A protein surface crowded with arginine and lysine poses an awkward chemical problem. Their charged tips are comfortable in water, yet a binder has to work its way among them and accommodate the leucines, valines and isoleucines in between. Small ribosomal subunit protein uS15 presents such a site, spread across its helices and the loop at the end of its chain.

The target sequence is: MSITAERKQELIAEYATKENDTGSPEVQVAILTERINNLTDHLRGHNKDHHSRRGLLKMVGLRRRLLSYVQKEDRSRYQDLIKRLGLRK

The starting design, a helical minibinder of 90 residues, is: SDKVKEYIKQLEEMLEELSKYGDDDDEINELAQDLDNDIQDIKDKLEAYLKSEPDDKAEEYLLDTANVLKNDYKEIIDYLKQAAAERAHQ

The predicted pose of the binder on its target:
């Protein structure tokens, strides 16, 4: 689940919805997406790492719930977010 | 529409694959069940839509939701299947 502090700050700056936004659904989803991608890559060849596998599934579930929240609140925000994150194909 | 029917078929295939998944960790099995529930929920909504009057905005909303979930969860399911297969050969 490793992400550098510098990379985290870049994601916060890119996805912030207001000044000093460090916890909005958009920021949380962006950080989760990066962590999910990194962890998925790590888990290739580490099939006995149950702790990381639990973490992956928990992050996927949390991201899904946050995305559902954004979708219900503002469809335009949702569509922009999934496009920017590469989740819409 | 044909795209709605195609997504339902893809979601059914994902549910079948996930139904075969098993892990020796109870919490992981519970989390895998959450994925199953999410897939079933959107599949049910797509099926209900097919029985309703056509509505382009409702269809777009459901297809966007299904597309994101389908692509994201397919990768996770493929990983889980691969990890389970490797455990079985150890």
């Amino acid at each position: 689940m490793s992400i550098t502090a510098e990379r985290k700050q870049e994601l916060i700056a890119e996805y912030a919805t207001k000044e000093n936004d460090t916890g909005s659904p958009e920021v949380q989803v962006a950080i989760l997406t990066e962590r999910i991608n990194n962890l998925t890559d790590h888990l290739r060849g580490h099939n006995k790492d149950h702790h990381s596998r639990r973490g992956l599934l928990k992050m996927v579930g949390l991201r899904r719930r946050l995305l559902s929240y954004v979708q219900k609140e503002d469809r335009s925000r949702y569509q922009d977010l999934i496009k920017r994150l590469g989740l819409r194909k | 529409s044909d795209k709605v029917k195609e997504y339902i078929k893809q979601l059914e295939e994902m549910l079948e694959e996930l139904s075969k998944y098993g892990d020796d960790d109870d919490e992981i099995n519970e989390l895998a069940q959450d994925l199953d529930n999410d897939i079933q929920d959107i599949k049910d909504k797509l099926e209900a839509y097919l029985k309703s009057e056509p509505d382009d905005k409702a269809e777009e909303y459901l297809l966007d939701t299904a597309n994101v979930l389908k692509n994201d969860y397919k990768e996770i399911i493929d990983y889980l299947k691969q990890a389970a297969a490797e455990r079985a050969h150890q």

All structures and outcomes here are computed rather than measured, reflecting how a structure prediction model rates each variant's interface.

At the start, the binder's helix 2 and the acidic loop before it lie against target Arg53, Arg54, Leu57 and Lys58. Helix 3 runs along the site from target Gln71 and Gln79, past Val60, to Arg53. Each candidate is made from the incumbent, the best design so far, and its edits carry forward only if it outranks that design.

## Candidate 1: L31W

Applied to the incumbent, L31W is predicted to disfavor binding. Binder Leu31, in helix 2, nestles against target Arg54, Leu57 and Lys58. With tryptophan there, the model cannot place the binder reliably. The indole may be too bulky for a space that accommodates leucine, and the starting design stays.

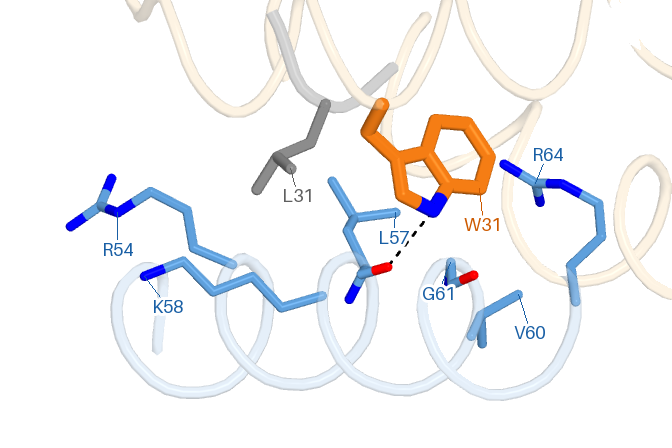
L31W, with the old side chain in gray, the new one in orange, and target residues including Arg54, Leu57 and Lys58 in blue. Each close-up shows one of several predicted models, with close polar atoms joined by dashes; the description keeps to bonds found in a majority of the models.

## Candidate 2: D23M, D24Q, Y61H

Our model estimates that D23M, D24Q and Y61H together diminish binding. In the binder's loop, Asp23 forms a salt bridge with target Arg53, while Asp24 has no regular partner. Tyr61, in helix 3, rests on target Gln71. The variant has no dependable pose. Removing two negative charges beside a basic surface could be responsible, but that cannot be separated from the histidine's effect.

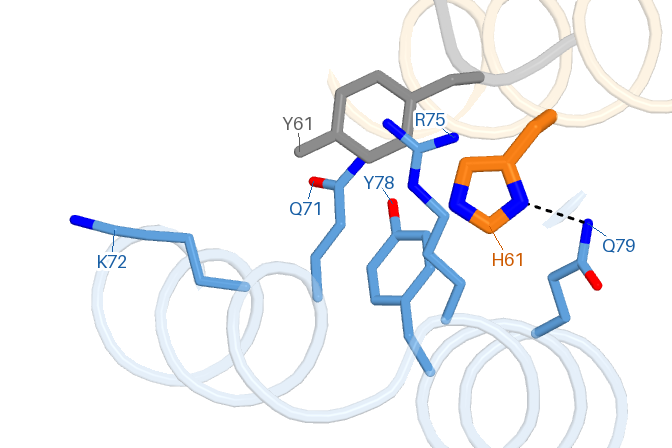
Y61H with target Gln71, Arg75, Tyr78 and Gln79.

## Candidate 3: D24L, A32P, Y79M

When D24L, A32P and Y79M are introduced into the incumbent, predicted binding declines sharply. Binder Asp24 makes no lasting contact and Ala32 only grazes target Leu57, but Tyr79 in helix 3 lies against target Leu43 and Arg53. No convincing complex emerges. Proline, which lacks a backbone amide hydrogen, may disrupt helix 2, though losing the aromatic ring or the loop charge could also matter.

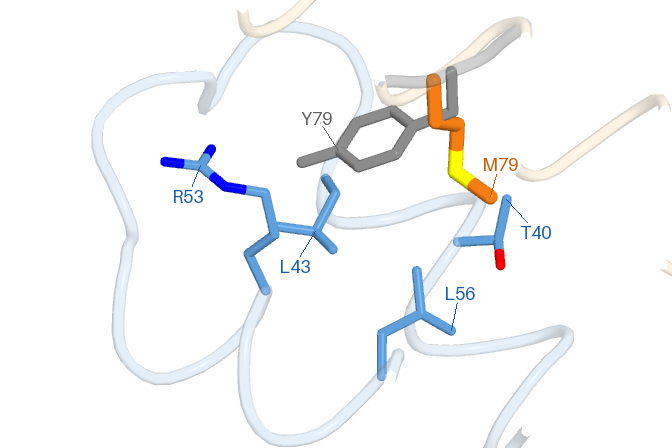
Y79M, laid onto the earlier design's pose, with target Thr40, Leu43, Arg53 and Leu56.

## Candidate 4: Y61D

The model suggests that Y61D leaves affinity much higher than before. Where the binder's tyrosine leans on target Gln71, the aspartate meets target Gln79, and the whole binder shifts. Binder Glu60 gains a salt bridge to target Arg88, and binder Ile28 reaches target Leu57, while the bridges from binder Asp23 and Glu27 to target Arg53 and Arg54 break. The benefit probably owes more to this new seating than to aspartate's own contact. Y61D carries forward.

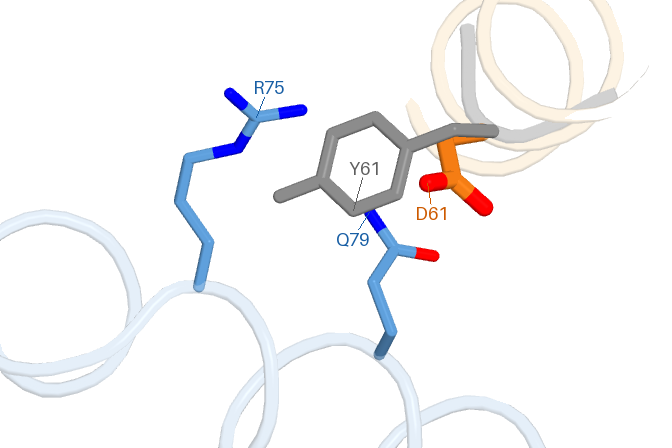
Y61D, with the old binder laid onto the new pose, beside target Arg75 and Gln79.

## Candidate 5: E60Q

The E60Q change is expected to hurt binding badly. Binder Glu60, in helix 3, pairs with target Arg88, whereas glutamine finds no stable partner. The pose moves, and binder Asn67 also loses its packing against that arginine. Because glutamine is about the size of glutamate, the charge is probably what counts here.

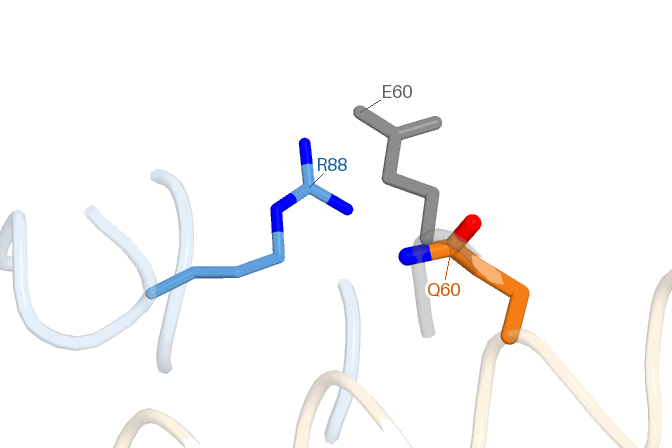
E60Q beside target Arg88.

## Candidate 6: E27Q, D38Y, T65V

The variant with E27Q, D38Y and T65V is modelled as a much weaker binder than the incumbent. In helix 2, Glu27 and Asp38 form salt bridges with target Lys58 and Arg64, respectively. Their replacements still touch those residues but cannot pair with their charges. In helix 3, valine trades Thr65's hydrogen bond to target Tyr78 for packing on that residue and target Gln71. The binder shifts, and the lost polar interactions plausibly outweigh new salt bridges elsewhere, though no single edit can be blamed.

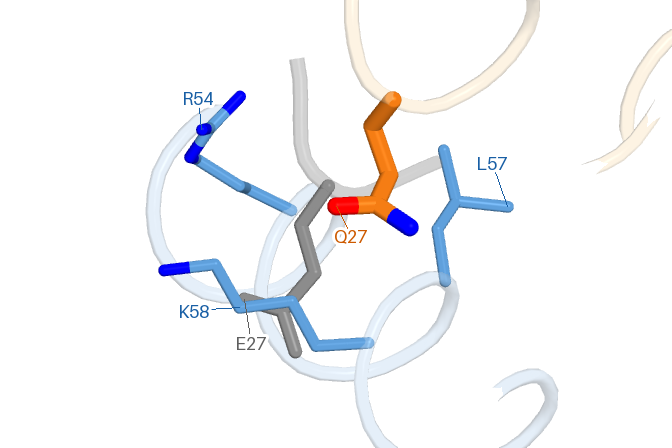
E27Q, with the old binder laid onto the new pose, near target Arg54, Leu57 and Lys58.

## Candidate 7: E27Y, D64Y, T65F

Applied to the incumbent, E27Y, D64Y and T65F strongly disfavor binding in the model. Binder Glu27 and Asp64 normally pair with target Lys58 and Arg88, and binder Thr65 hydrogen-bonds to target Tyr78. With aromatic rings at all three positions, the binder's placement becomes uncertain. Lost charge and added bulk are both possible causes.

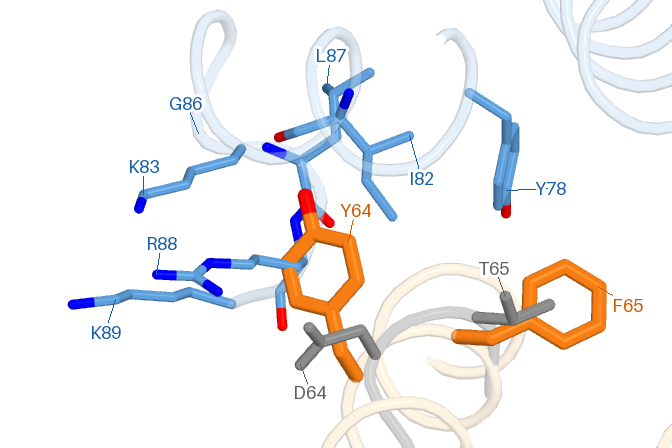
D64Y and T65F, laid onto the earlier design's pose, with target Tyr78, Ile82, Leu87 and Arg88.

## Candidate 8: D64E

Our model estimates that D64E greatly diminishes binding. This helix 3 position keeps its salt bridge to target Arg88, and even adds a hydrogen bond to target Gln79 and contact with target Ile82. However, the binder moves, and its Glu60 and Asn67 lose their bonds to the side chain and backbone of target Arg88. One extra methylene seems enough to upset the network around that arginine.

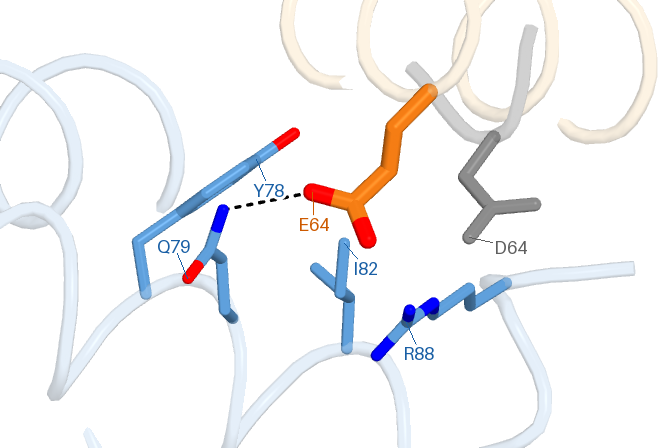
D64E with target Tyr78, Gln79, Ile82 and Arg88.

## Candidate 9: D61T

When D61T enters the incumbent, computed binding falls steeply. Binder Asp61 touches target Gln79, while threonine hydrogen-bonds with target Gln71 and Arg75. Several contacts revert to the starting pattern: binder Asp23 regains target Arg53, and binder Glu60 releases target Arg88. The local hydrogen bonds apparently do not repay the change in seating.

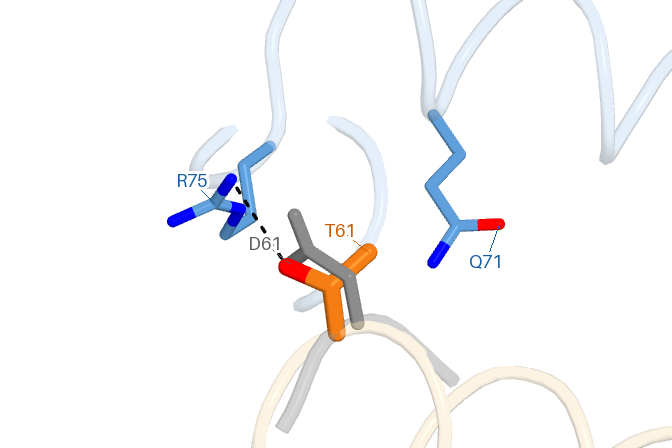
D61T, with the old binder laid onto the new pose, beside target Gln71 and Arg75.

## Candidate 10: E60Y

The E60Y change is predicted to hurt binding severely. Tyrosine only brushes target Arg88, where glutamate makes a salt bridge, and the accompanying shift separates binder Asp38 from target Arg64. With both an amide and an aromatic ring faring poorly, the case for a negative charge at binder position 60 grows.

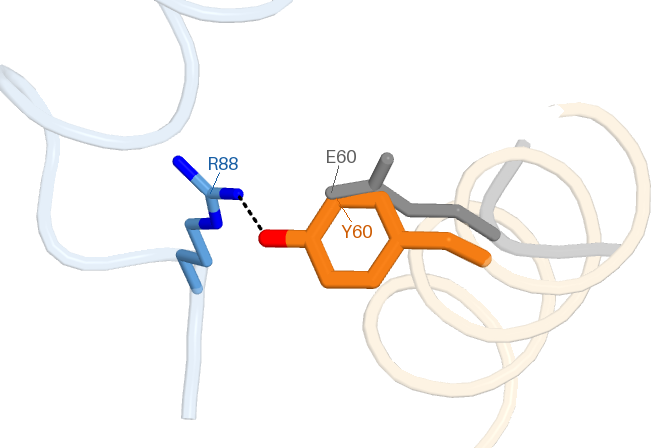
E60Y, with the old binder laid onto the new pose, next to target Arg88.

## Candidate 11: E75Q

The E75Q variant is expected to bind far more weakly than the incumbent. Binder Glu75, in helix 3, pairs with target Arg53, whereas glutamine hydrogen-bonds to target Asn37. The pose changes, and binder Ile28 and Asp72 come away from target Leu57 and Val60. The new polar partnership may draw the binder off this hydrophobic patch.

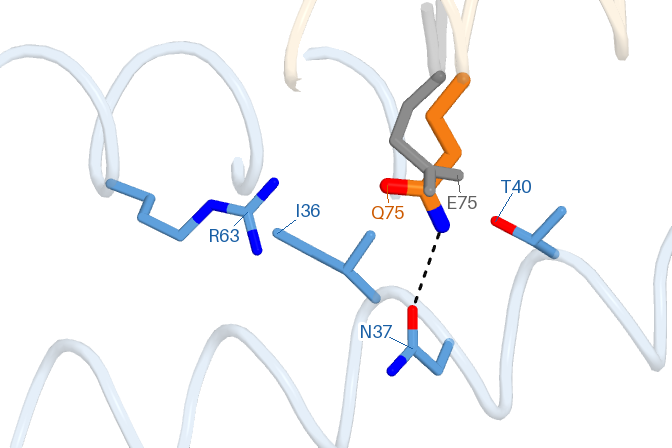
E75Q, with the old binder laid onto the new pose, near target Ile36, Asn37, Thr40 and Arg63.

## Candidate 12: E27D, V68F, Y79L

Applied together, E27D, V68F and Y79L are computed to disfavor binding heavily. Binder Asp27 preserves the salt bridge to target Lys58. In helix 3, Phe68 keeps target Leu87 but exchanges target Ile82 for Leu67, while binder Leu79 keeps target Arg53 and Leu57 but exchanges Arg54 for Leu56. In the shifted complex, binder Glu60 loses target Arg88. The larger phenylalanine might displace the helix, but its effect is not isolated.

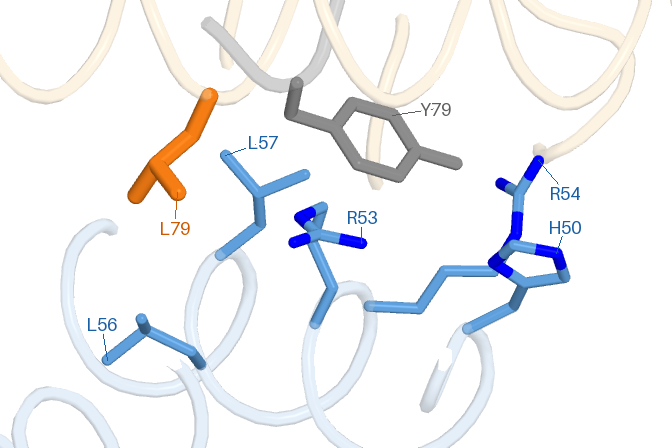
Y79L with target Arg53, Arg54, Leu56 and Leu57.

## Candidate 13: T65Y

The model suggests that T65Y leaves affinity lower than before. Binder Thr65's hydrogen bond to target Tyr78 gives way to a ring resting on target Gln71. The binder moves, gaining a salt bridge from its Asp61 to target Arg75 but losing the one from its Glu27 to target Lys58. A small polar side chain appears to fit this spot better.

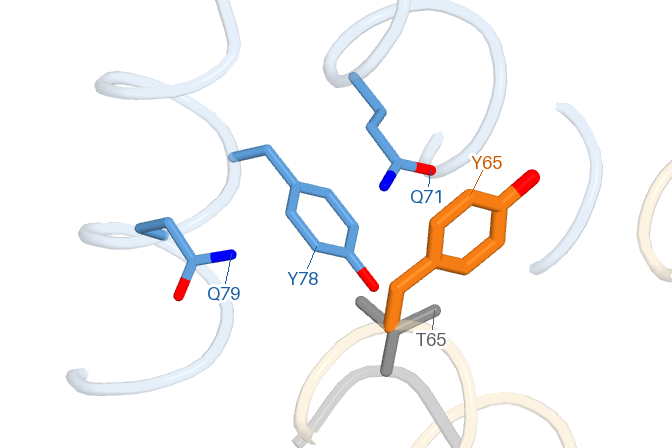
T65Y with target Gln71, Tyr78 and Gln79.

## Candidate 14: E75I

The E75I change is predicted to help binding. It gives up the salt bridge to target Arg53, but isoleucine settles onto target Leu56 and Val60 without moving the binder, and binder Gln82 picks up contact with that arginine. Glutamine removes the same charge and fares much worse, so the advantage likely comes from covering nonpolar surface. E75I joins Y61D in the incumbent.

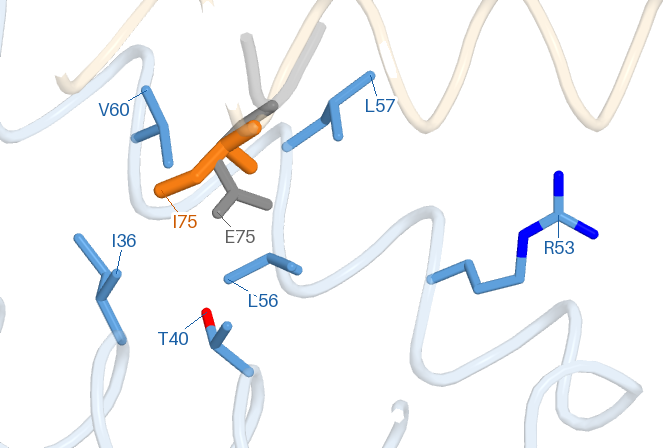
E75I with target Arg53, Leu56, Leu57 and Val60.

## Candidate 15: N67Q, V68G, N71L

The variant carrying N67Q, V68G and N71L is a much weaker binder than the incumbent, according to the model. All three sit in helix 3, facing the target's terminal loop. Binder Asn67 and Asn71 hydrogen-bond to the backbone of target Arg88 and Leu87. Glutamine moves the first bond to target Lys89, and leucine replaces the second with simple packing. Glycine gives up nearly all of Val68's contact with target Ile82 and Leu87, and tends to destabilize helices. Any of these could contribute.

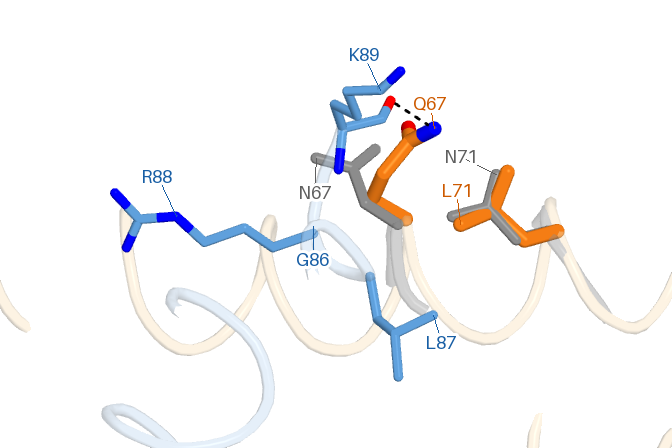
N67Q and N71L with target Gly86, Leu87, Arg88 and Lys89.

## Candidate 16: D36K, K57E, D61Y

Our model estimates that D36K, K57E and D61Y together boost binding. Binder positions 36, in helix 2, and 57, in helix 3, make no persistent target contact before or after. Where binder Asp61 touches only target Gln79, the restored tyrosine lies against target Gln71, Arg75, Tyr78 and Gln79 and hydrogen-bonds to Gln71. Binder Asp64 and Thr65 gain hydrogen bonds to target Gln79 and Gln71.

Unlike in the starting design, tyrosine now coexists with the bridge from binder Glu60 to target Arg88, so its value may depend on context. The two charge reversals could also act indirectly, and the credit belongs to the set. All three carry forward.

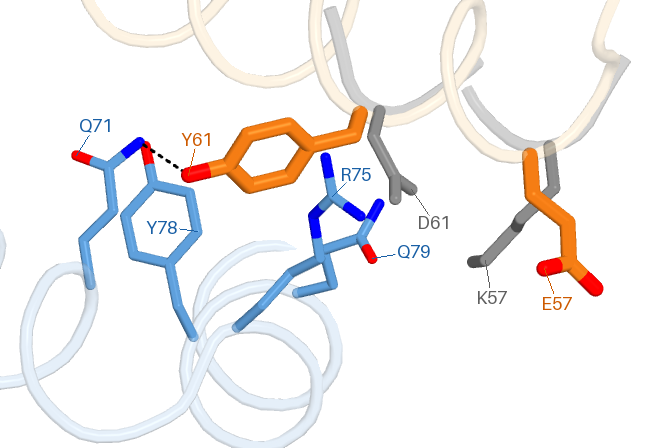
D61Y and K57E with target Gln71, Arg75, Tyr78 and Gln79.

## What uS15 wants from a binder

Candidate 16 is the best design overall, with a confidently modelled interface and far better predicted binding than the start. Since position 61 returns to tyrosine, its net edits are D36K, K57E and E75I.

Its sequence is: SDKVKEYIKQLEEMLEELSKYGDDDDEINELAQDLKNDIQDIKDKLEAYLKSEPDDEAEEYLLDTANVLKNDYKIIIDYLKQAAAERAHQ

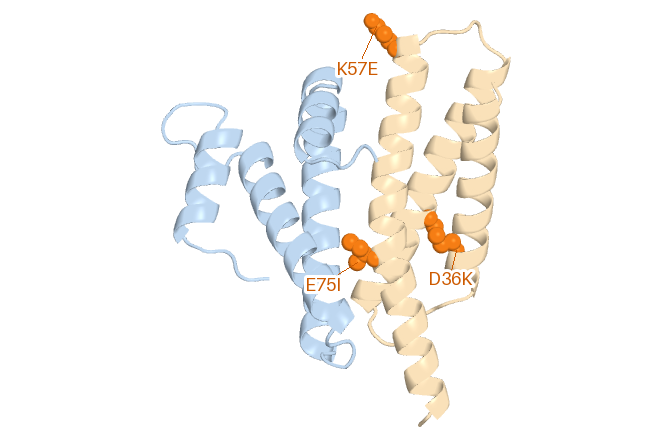
The whole final complex, with the target in pale blue, the binder in pale orange and the side chains that differ from the start as orange spheres.

The predictions favor precisely placed acids around a hydrophobic center. Binder Glu60 and Asp64 hold target Arg88, with charge apparently important at the first and short reach at the second. Binder Asp34, Asp38 and Asp72 surround target Arg64, and binder Asn67 and Asn71 bond to the backbone of the target's terminal loop.

For the nonpolar patches, the favored side chains are aliphatic: binder Ile28 and Leu31 on target Leu57, binder Val68 on target Ile82 and Leu87, and binder Ile75 on target Leu56 and Val60. Binder Tyr79 covers target Arg53, Arg54 and Leu57. Threonine suits binder position 65, while position 61 takes aspartate or tyrosine depending on the rest of the design.

The predictions argue against large rings at binder positions 31 and 65, neutralizing Glu60, lengthening Asp64, and placing threonine at 61 or glutamine at 75. They also suggest judging each new contact by what it costs elsewhere, especially around target Arg88.